The target was a small PRC-barrel domain containing protein from Halobacteria. Its binding site lay mainly across a set of strands and the loops beside them, combining a partly hydrophobic surface with a run of acidic residues. The binder was an antibody Fv, made of heavy-chain and light-chain variable domains.

Target sequence: MAATLTDDEVGKTVVDAEQKELGIVAKVDGGRAYVDPNPSVAEHVMAAVGWEGEDEEDYLVTEDMIASVGDEIVLQGDL

Starting design: VH: QVQLVQSGAEVKKPGASVKVSCKASGYTFTRYRMHWVRQAPGQGLEWMGYIFNDDNWAKYNEKFRGKATMTSDTSASTAYMELSSLRSDDTAVYYCARRGGLVHPFAYWGQGTTVTVSS VL: DIVMTQSPSTLSASVGDRVTITCKASQDAYKSLAWYQQKPGKAPKLLISDVTKLQSGVPSRFSGSGSGTEFTLTISSLQPDDFATYFCQQYRTLKYTFGQGTKLEIK

In silico complex, binder last:
Amino acid sequence: MAATLTDDEVGKTVVDAEQKELGIVAKVDGGRAYVDPNPSVAEHVMAAVGWEGEDEEDYLVTEDMIASVGDEIVLQGDL
Amino acid sequence: QVQLVQSGAEVKKPGASVKVSCKASGYTFTRYRMHWVRQAPGQGLEWMGYIFNDDNWAKYNEKFRGKATMTSDTSASTAYMELSSLRSDDTAVYYCARRGGLVHPFAYWGQGTTVTVSS
Amino acid sequence: DIVMTQSPSTLSASVGDRVTITCKASQDAYKSLAWYQQKPGKAPKLLISDVTKLQSGVPSRFSGSGSGTEFTLTISSLQPDDFATYFCQQYRTLKYTFGQGTKLEIK
């Protein structure tokens, strides 16, 4: 089932399949969520998504990474 | 060295508008959001919202929706915050602020711009 | 909204004293908690991020502790430069909120 991201997702928590909180959606643009990661997962998440450098504030979550959109955004699998 | 330099103090009458500027230097302006924070006289701090400087997309604290308008000029590395329909309770110091980096609170602040609204 | 409540509102102390300022969050803020110092007419200065992480150039007499809903800023031996107002801030949610402040005055 395809997930659809809209501006309604801004402020929602992003979790993995095990309900581990990964971050908060700061902006949605073009089917992508710009996510402020939690400190505990920041370096791990950056490596997994190929994000460059420490001077960027967000990482990107695309619709194909999402299992469901509800009160929270649930990602497919673990990160 | 990161610096945020704001425009000077403003005195306005009720019903007027004011536009505060915040010129950034020492970093890549489009890679960080700019936040705005209000401090009324003798009061604490209130977060007003942030703007993505590359596309001018802004998220507002609901309290300030319709009152504040945030914009950015990437060619000048300058963020702006405009207050409309000023009232006496808009009297405050307004700060621009930037996070220290990934998952960081406000490490960098402008010097503040005092806006005084009086008849 | 996560409401941040500081105590005390005003604290009188002498140079050399150990002081403690408490900040309580209305909801779990995890470790997303910062402390700021503000002197009259100046912008806030970030002292501590992530509850315990001292910022570059901040004296080691400042320390932070706590987690979840209760957080503490401690100054182990007050210096004259430390008389100021202190604010906590949560950044766990998108709508950042600040404590009302604690004014630290010379006794």

Residues are numbered sequentially along each chain, without an antibody numbering scheme. All structures were predicted, and every outcome reflects a computed rating of the interface, not a measurement.

Round 1 made the heavy-chain mutation Arg33Asn, which scored far below the starting design. In the starting model, this CDR-H1 arginine formed salt bridges with Asp36, Glu57 and Asp58 of the target. Asparagine is short and neutral, so it probably could neither reach across these carboxylates nor offset their charge. The variant could not be placed on the target with confidence, and the starting design remained the running best.

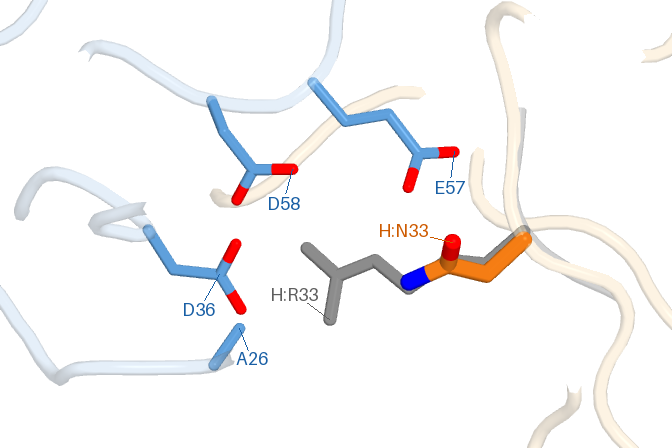
Heavy-chain Arg33Asn is laid onto the earlier pose near target Asp36, Glu57 and Asp58, with the old side chain gray, the new one orange and target residues blue. These views use one predicted model apiece and draw its polar contacts as dashes; only those that persist from model to model count as bonds in the text.

Round 2 combined heavy-chain Arg33Lys and Val103Leu, and the pair scored far below the running best. The valine, in CDR-H3, had rested against target Pro37, Asn38 and Pro39. No reliable complex emerged to show what either replacement did. Lysine preserved the positive charge but lacked the broad guanidinium group that lets arginine share hydrogen bonds among neighbouring acids. Charge alone may have been insufficient, although the larger leucine could also have contributed.

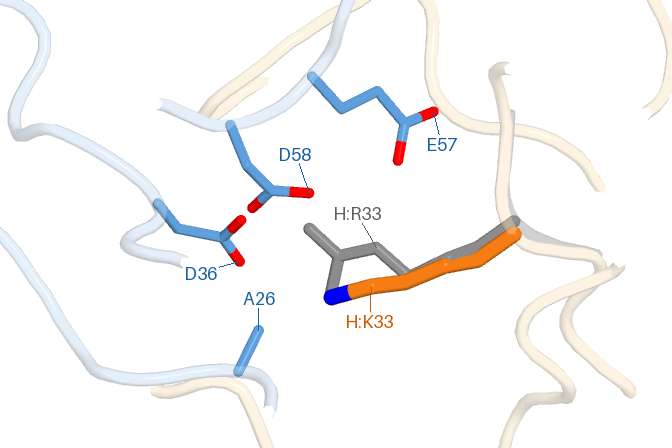
Heavy-chain Arg33Lys is superimposed on the earlier pose beside target Asp36, Glu57 and Asp58.

In round 3, heavy-chain Arg33Ile with Trp57Tyr also scored far below the running best. Isoleucine offered only hydrocarbon to the acidic cluster, while tyrosine shrank a CDR-H2 ring that had lain against target Val10 and Lys27. Either change could have been costly, and the modelled complex was too uncertain to distinguish them.

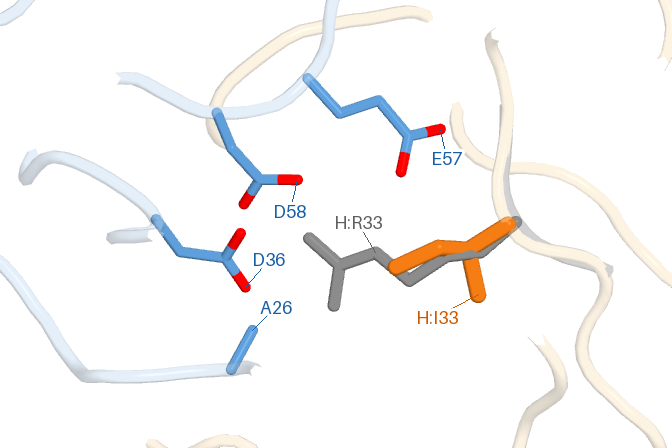
Heavy-chain Arg33Ile is overlaid on the earlier pose with target Ala26, Asp36, Glu57 and Asp58.

Light-chain Leu94Ile, in round 4, scored about level with the running best. This CDR-L3 leucine had covered target Val10, Gly11, Ile24 and Ala26, whereas isoleucine, which branches closer to the backbone, reached only Ile24 and Ala26. Elsewhere, heavy-chain Arg33 added packing against target Glu57, and heavy-chain Leu102 met target Met46 and Asp58. The hydrophobic patch appeared to accept either isomer, and leucine was retained.

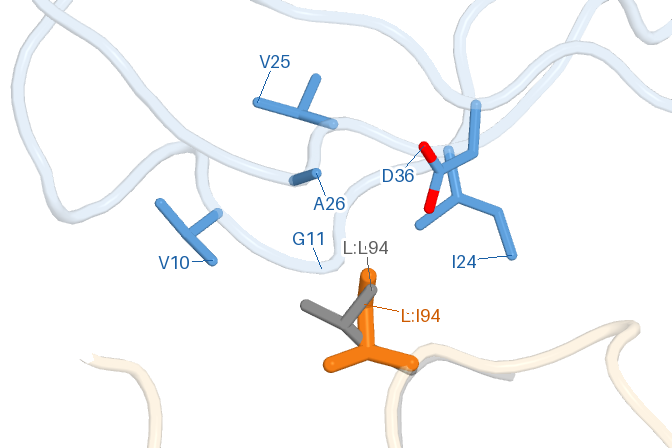
Light-chain Leu94Ile is shown with target Val10, Gly11, Ile24 and Ala26.

Round 5 tested heavy-chain Arg33Tyr, and its score fell far below that of the running best. Tyrosine has considerable reach and can donate a hydrogen bond, but it could not reproduce the salt bridges to target Asp36, Glu57 and Asp58. The prediction gave no dependable arrangement of the partners. As with asparagine, a neutral polar group seemed a poor substitute for a cation among closely spaced acids.

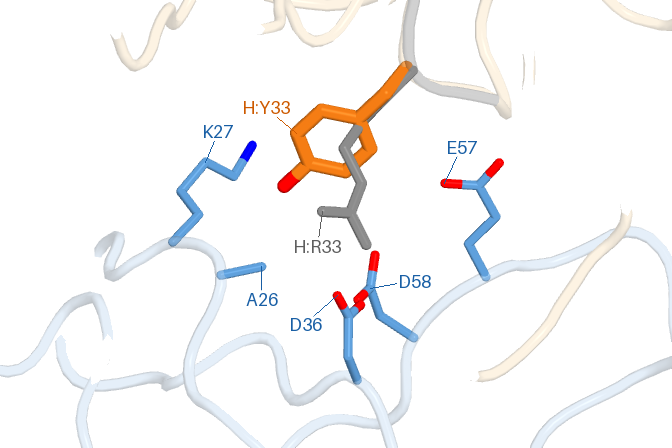
Heavy-chain Arg33Tyr is placed on the earlier pose near target Asp36, Glu57 and Asp58.

Round 6 paired heavy-chain Leu102Gly with light-chain Lys31Gln and scored above the running best, so both mutations were carried forward. The CDR-H3 leucine had pressed against target Pro37 and Glu57, while glycine made no persistent contact. Nearby, heavy-chain His104 gained a hydrogen bond to the backbone of target Pro37. Heavy-chain Arg31 and Phe52 also picked up contacts with target Asp55 and Asp58, respectively. In exchange, heavy-chain Val103 drew away from target Pro37 and Pro39, and light-chain Leu94 from target Ala26.

Removing the leucine may have let CDR-H3 settle differently, trading some nonpolar contact for a directional bond. Light-chain position 31, in CDR-L1, had no lasting contact with the target before or after, but this round alone could not apportion the gain between the mutations.

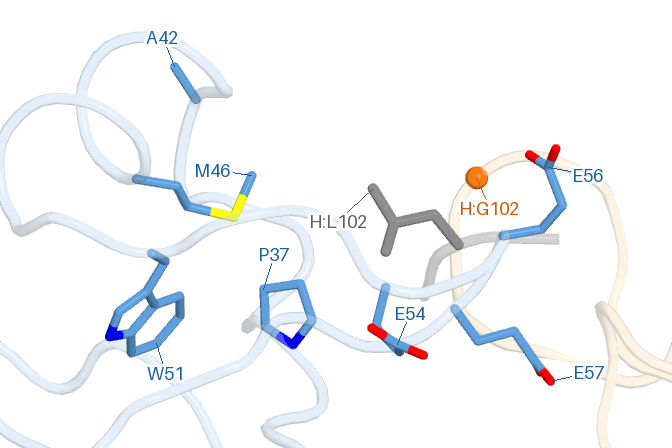
Heavy-chain Leu102Gly is shown amid target residues including Pro37, Met46 and Glu57.

Heavy-chain Trp57Phe and His104Tyr, made together in round 7, scored below the running best. Phenylalanine stayed against target Lys27 but no longer reached Val10, which the larger indole had also covered. Tyrosine kept neither the histidine's hydrogen bond to the backbone of target Pro37 nor its packing against Asn38 and Pro39, and heavy-chain Arg31 lost touch with target Asp55. Both mutations conserved an aromatic ring, yet both shed contacts, so either might have explained the decline.

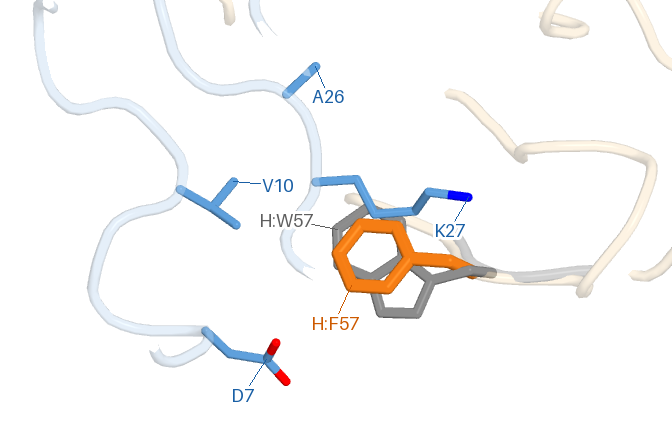
Heavy-chain Trp57Phe appears beside target Asp7, Val10, Ala26 and Lys27.

Round 8 introduced heavy-chain Arg31Lys, with essentially no change in score. This CDR-H1 arginine had lain against target Asp55 and Glu56, forming both a salt bridge and a backbone-to-backbone hydrogen bond with Glu56. Lysine kept the hydrogen bond and the packing against Glu56 but gave up the rest. The salt bridge therefore seemed dispensable, perhaps because the backbone pairing did more to hold these loops together. The mutation was not adopted in this round.

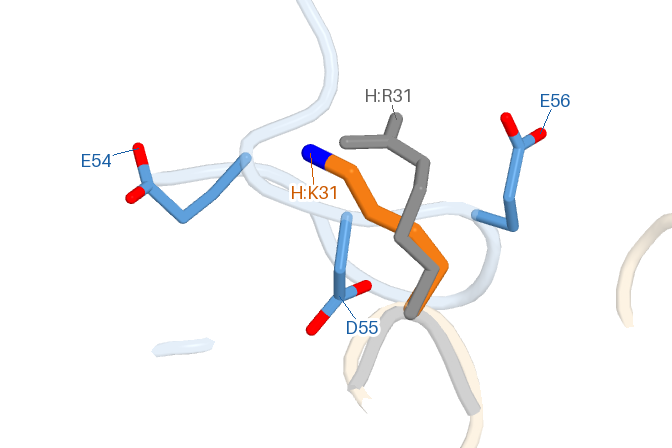
Heavy-chain Arg31Lys is drawn with target Glu54, Asp55 and Glu56.

In round 9, heavy-chain Arg31Lys was joined by light-chain Tyr30Lys, and the combination scored above the running best and replaced it. The heavy-chain lysine lay against target Asp55 and Glu56 and kept the backbone hydrogen bond, again without the salt bridge. The light-chain lysine, in CDR-L1, only grazed target Glu21, as the tyrosine had. Because the heavy-chain mutation alone had made little difference, the gain pointed to light-chain Lys30 or to the pairing. Direct contacts did not explain it, although an added positive charge might have been attracted to the acidic target from a distance.

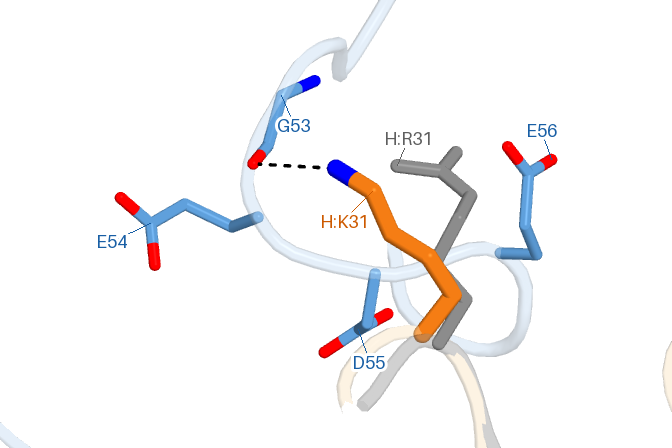
Heavy-chain Arg31Lys is seen alongside target Gly53, Glu54, Asp55 and Glu56.

Round 10 made light-chain Tyr96His, which scored below the running best. The CDR-L3 tyrosine had made only glancing contact with target Asp36, and histidine made none consistently. Target Pro39 meanwhile lost its contact with light-chain Tyr91 and gained one with heavy-chain Val103. These shifts suggested that the tyrosine helped position the neighbouring loops, a role that a smaller, more polar ring might fill less well.

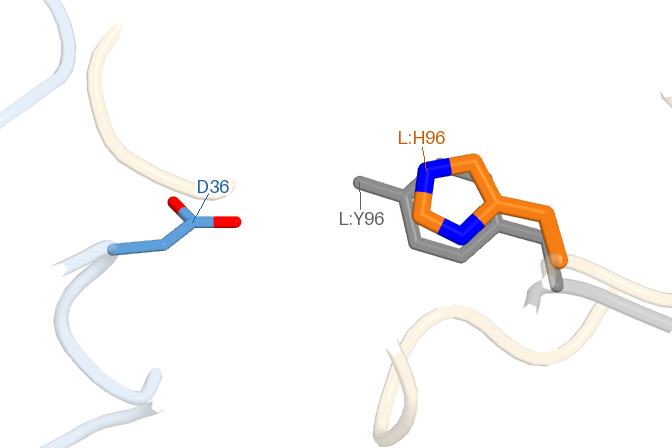
Light-chain Tyr96His is shown near target Asp36.

Heavy-chain Gly102Leu restored the starting residue in round 11 and scored below the running best. Unlike glycine, leucine nestled against target Pro37, Glu57 and Tyr59, and heavy-chain Val103 gained contacts with target Asn38 and Pro39. However, heavy-chain His104 parted from target Pro39, and heavy-chain Phe52 from target Ala26. This isolated reversal supported a contribution from glycine in round 6. A side chain could apparently pack well locally while spoiling the fit of other residues.

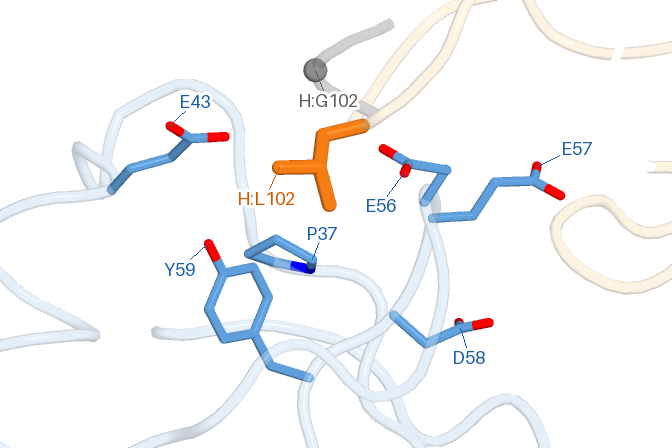
Heavy-chain Gly102Leu appears with target residues including Pro37, Glu57 and Tyr59.

Round 12 combined heavy-chain Phe52Glu with light-chain Ser32Tyr, giving a score far below the running best. The CDR-H2 phenylalanine had packed against target Ala26, Lys27 and Asp58, while the CDR-L1 serine had just brushed target Pro39. Glutamate would have removed a nonpolar surface and brought negative charge near Asp58, and tyrosine might have crowded Pro39. Both explanations remained tentative, since the variant had no trustworthy docked position.

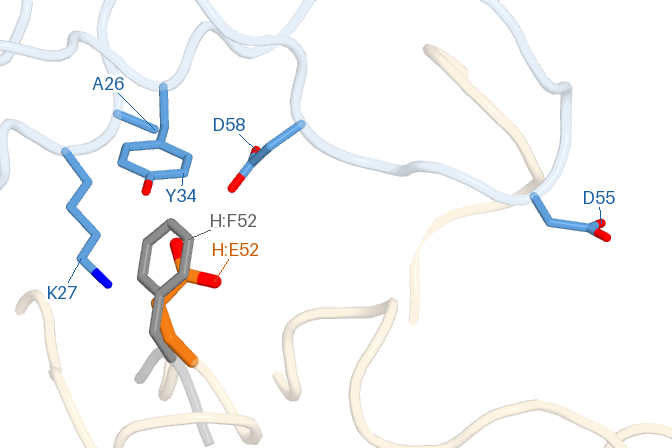
Heavy-chain Phe52Glu is drawn near target Ala26, Lys27, Tyr34 and Asp58.

With heavy-chain Tyr50Ile and Arg99His, round 13 likewise scored far below the running best. The CDR-H2 tyrosine had hydrogen-bonded to the backbone of target Ala26, and the CDR-H3 arginine had formed salt bridges with target Asp36 and Glu57. Isoleucine has no hydroxyl, and histidine is shorter than arginine and mostly uncharged at neutral pH. Both sets of polar interactions were probably compromised, though the prediction settled on no convincing complex and their separate costs were unknown.

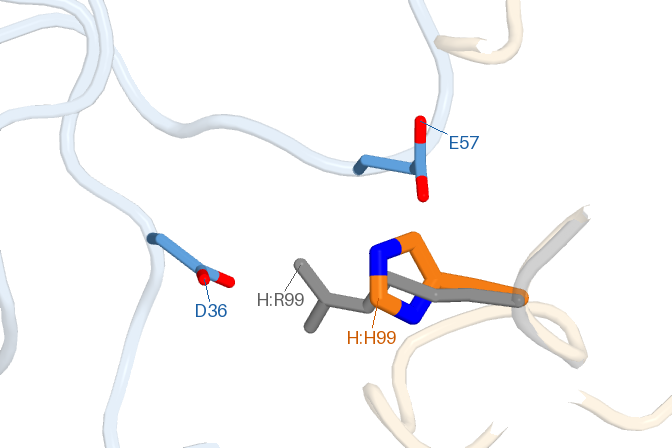
Heavy-chain Arg99His is laid onto the earlier pose beside target Asp36 and Glu57.

Round 14 tried heavy-chain Arg33Tyr together with Asp54Glu, and the variant scored far below the running best. By this stage the arginine supplemented its salt bridges with packing and a backbone hydrogen bond to target Glu57, whereas the CDR-H2 aspartate only skimmed target Lys27. The new contacts could not be modelled reliably. Given round 5, losing the arginine was probably enough to account for the drop, and lengthening the peripheral acid brought no rescue.

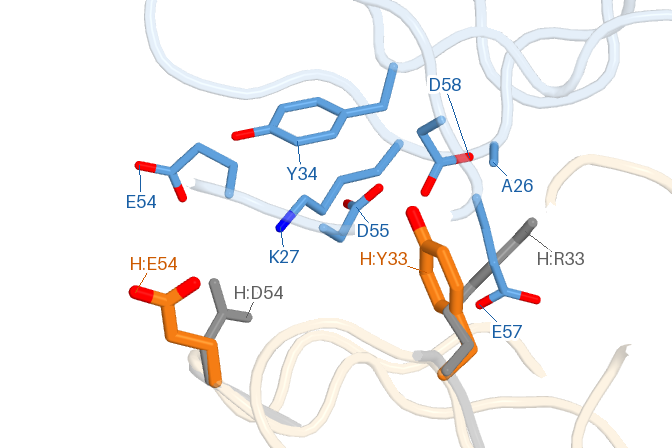
Heavy-chain Arg33Tyr and Asp54Glu are overlaid on the earlier pose near target Lys27, Glu57 and Asp58.

In round 15, heavy-chain Tyr32Lys and Phe52Asp scored far below the running best. The CDR-H1 tyrosine had lain along target Glu56 and Glu57, and the phenylalanine against target Ala26, Lys27 and Asp58. Replacing both rings with charged groups left the binding geometry uncertain. Lysine might seem suited to the acidic loop, but any benefit could have been outweighed by lost packing or by repulsion between the new aspartate and target Asp58.

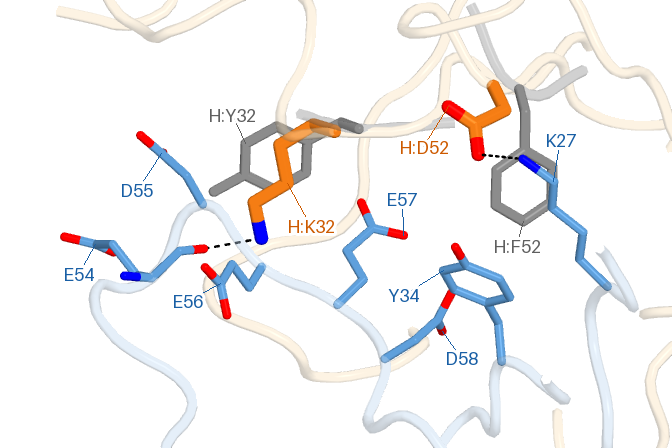
Heavy-chain Tyr32Lys and Phe52Asp are shown with target Lys27, Glu56, Glu57 and Asp58.

Round 16 made heavy-chain Pro105Gly, which scored above the running best and was kept. Neither residue at this CDR-H3 position made sustained contact with the target. The adjacent heavy-chain His104, however, gained a hydrogen bond to target Asp36. Heavy-chain Arg99 added packing against target Glu57, and light-chain Leu94 against target Val10, while light-chain Tyr91 left target Pro39. Proline restricts the backbone, so glycine plausibly freed the loop to orient its polar side chains more favourably.

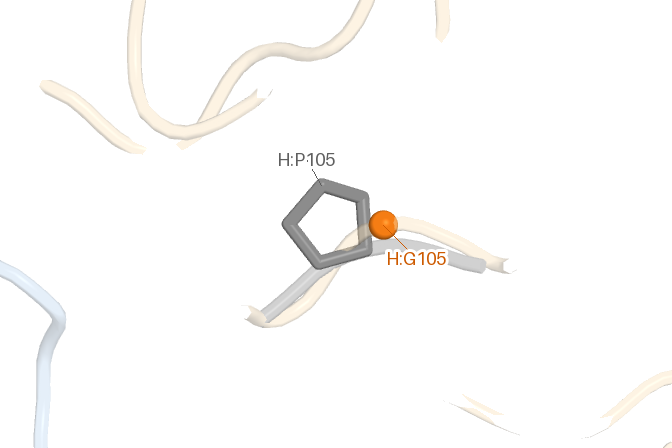
Heavy-chain Pro105Gly is shown with no target residue close enough to be drawn.

The design from round 16 was the best overall, scoring far above the start with a confidently predicted interface. It carried heavy-chain Arg31Lys, Leu102Gly and Pro105Gly, together with light-chain Tyr30Lys and Lys31Gln.

Final design: VH: QVQLVQSGAEVKKPGASVKVSCKASGYTFTKYRMHWVRQAPGQGLEWMGYIFNDDNWAKYNEKFRGKATMTSDTSASTAYMELSSLRSDDTAVYYCARRGGGVHGFAYWGQGTTVTVSS VL: DIVMTQSPSTLSASVGDRVTITCKASQDAKQSLAWYQQKPGKAPKLLISDVTKLQSGVPSRFSGSGSGTEFTLTISSLQPDDFATYFCQQYRTLKYTFGQGTKLEIK

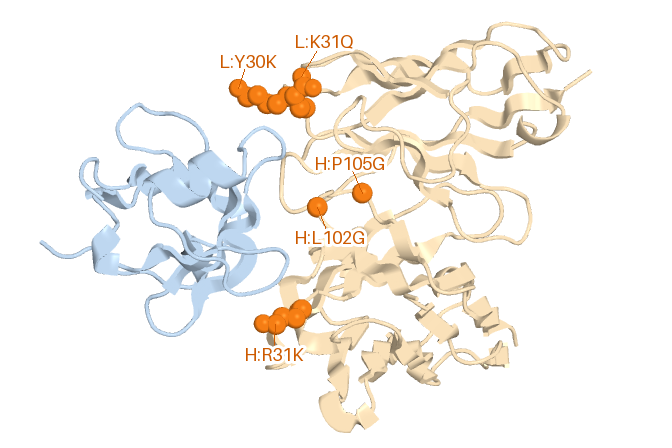
The whole final complex is shown with the target pale blue, the binder pale orange and the side chains that differ from the start as orange spheres.

For this target, the predictions favoured a binder that met the acidic cluster of Asp36, Glu57 and Asp58 with arginine. The evidence was strongest for heavy-chain Arg33, since every variant lacking it scored far lower. Heavy-chain Arg99 shared the cluster, but was changed only alongside another residue. Around this charged centre, the best model placed aromatic side chains: heavy-chain Tyr32 along the acidic loop, and heavy-chain Tyr50, Phe52 and Trp57 over the surface formed by target Val10, Ala26 and Lys27. Heavy-chain His104 supplied hydrogen bonds to target Asp36 and the Pro37 backbone. These rings, too, were tested only in paired mutations, while the salt bridges from heavy-chain Asp55 to target Lys27 and from light-chain Arg92 to target Glu21 went untested.

The predictions also favoured glycine at heavy-chain positions 102 and 105, tyrosine over histidine at light-chain position 96, and lysine at light-chain position 30, at least alongside heavy-chain Lys31. They tolerated either arginine or lysine at heavy-chain position 31, and either leucine or isoleucine at light-chain position 94. They disfavoured variants that gave up the central arginines, put an acid in place of heavy-chain Phe52, or had bulk or rigidity where CDR-H3 appeared to need freedom to settle against the target.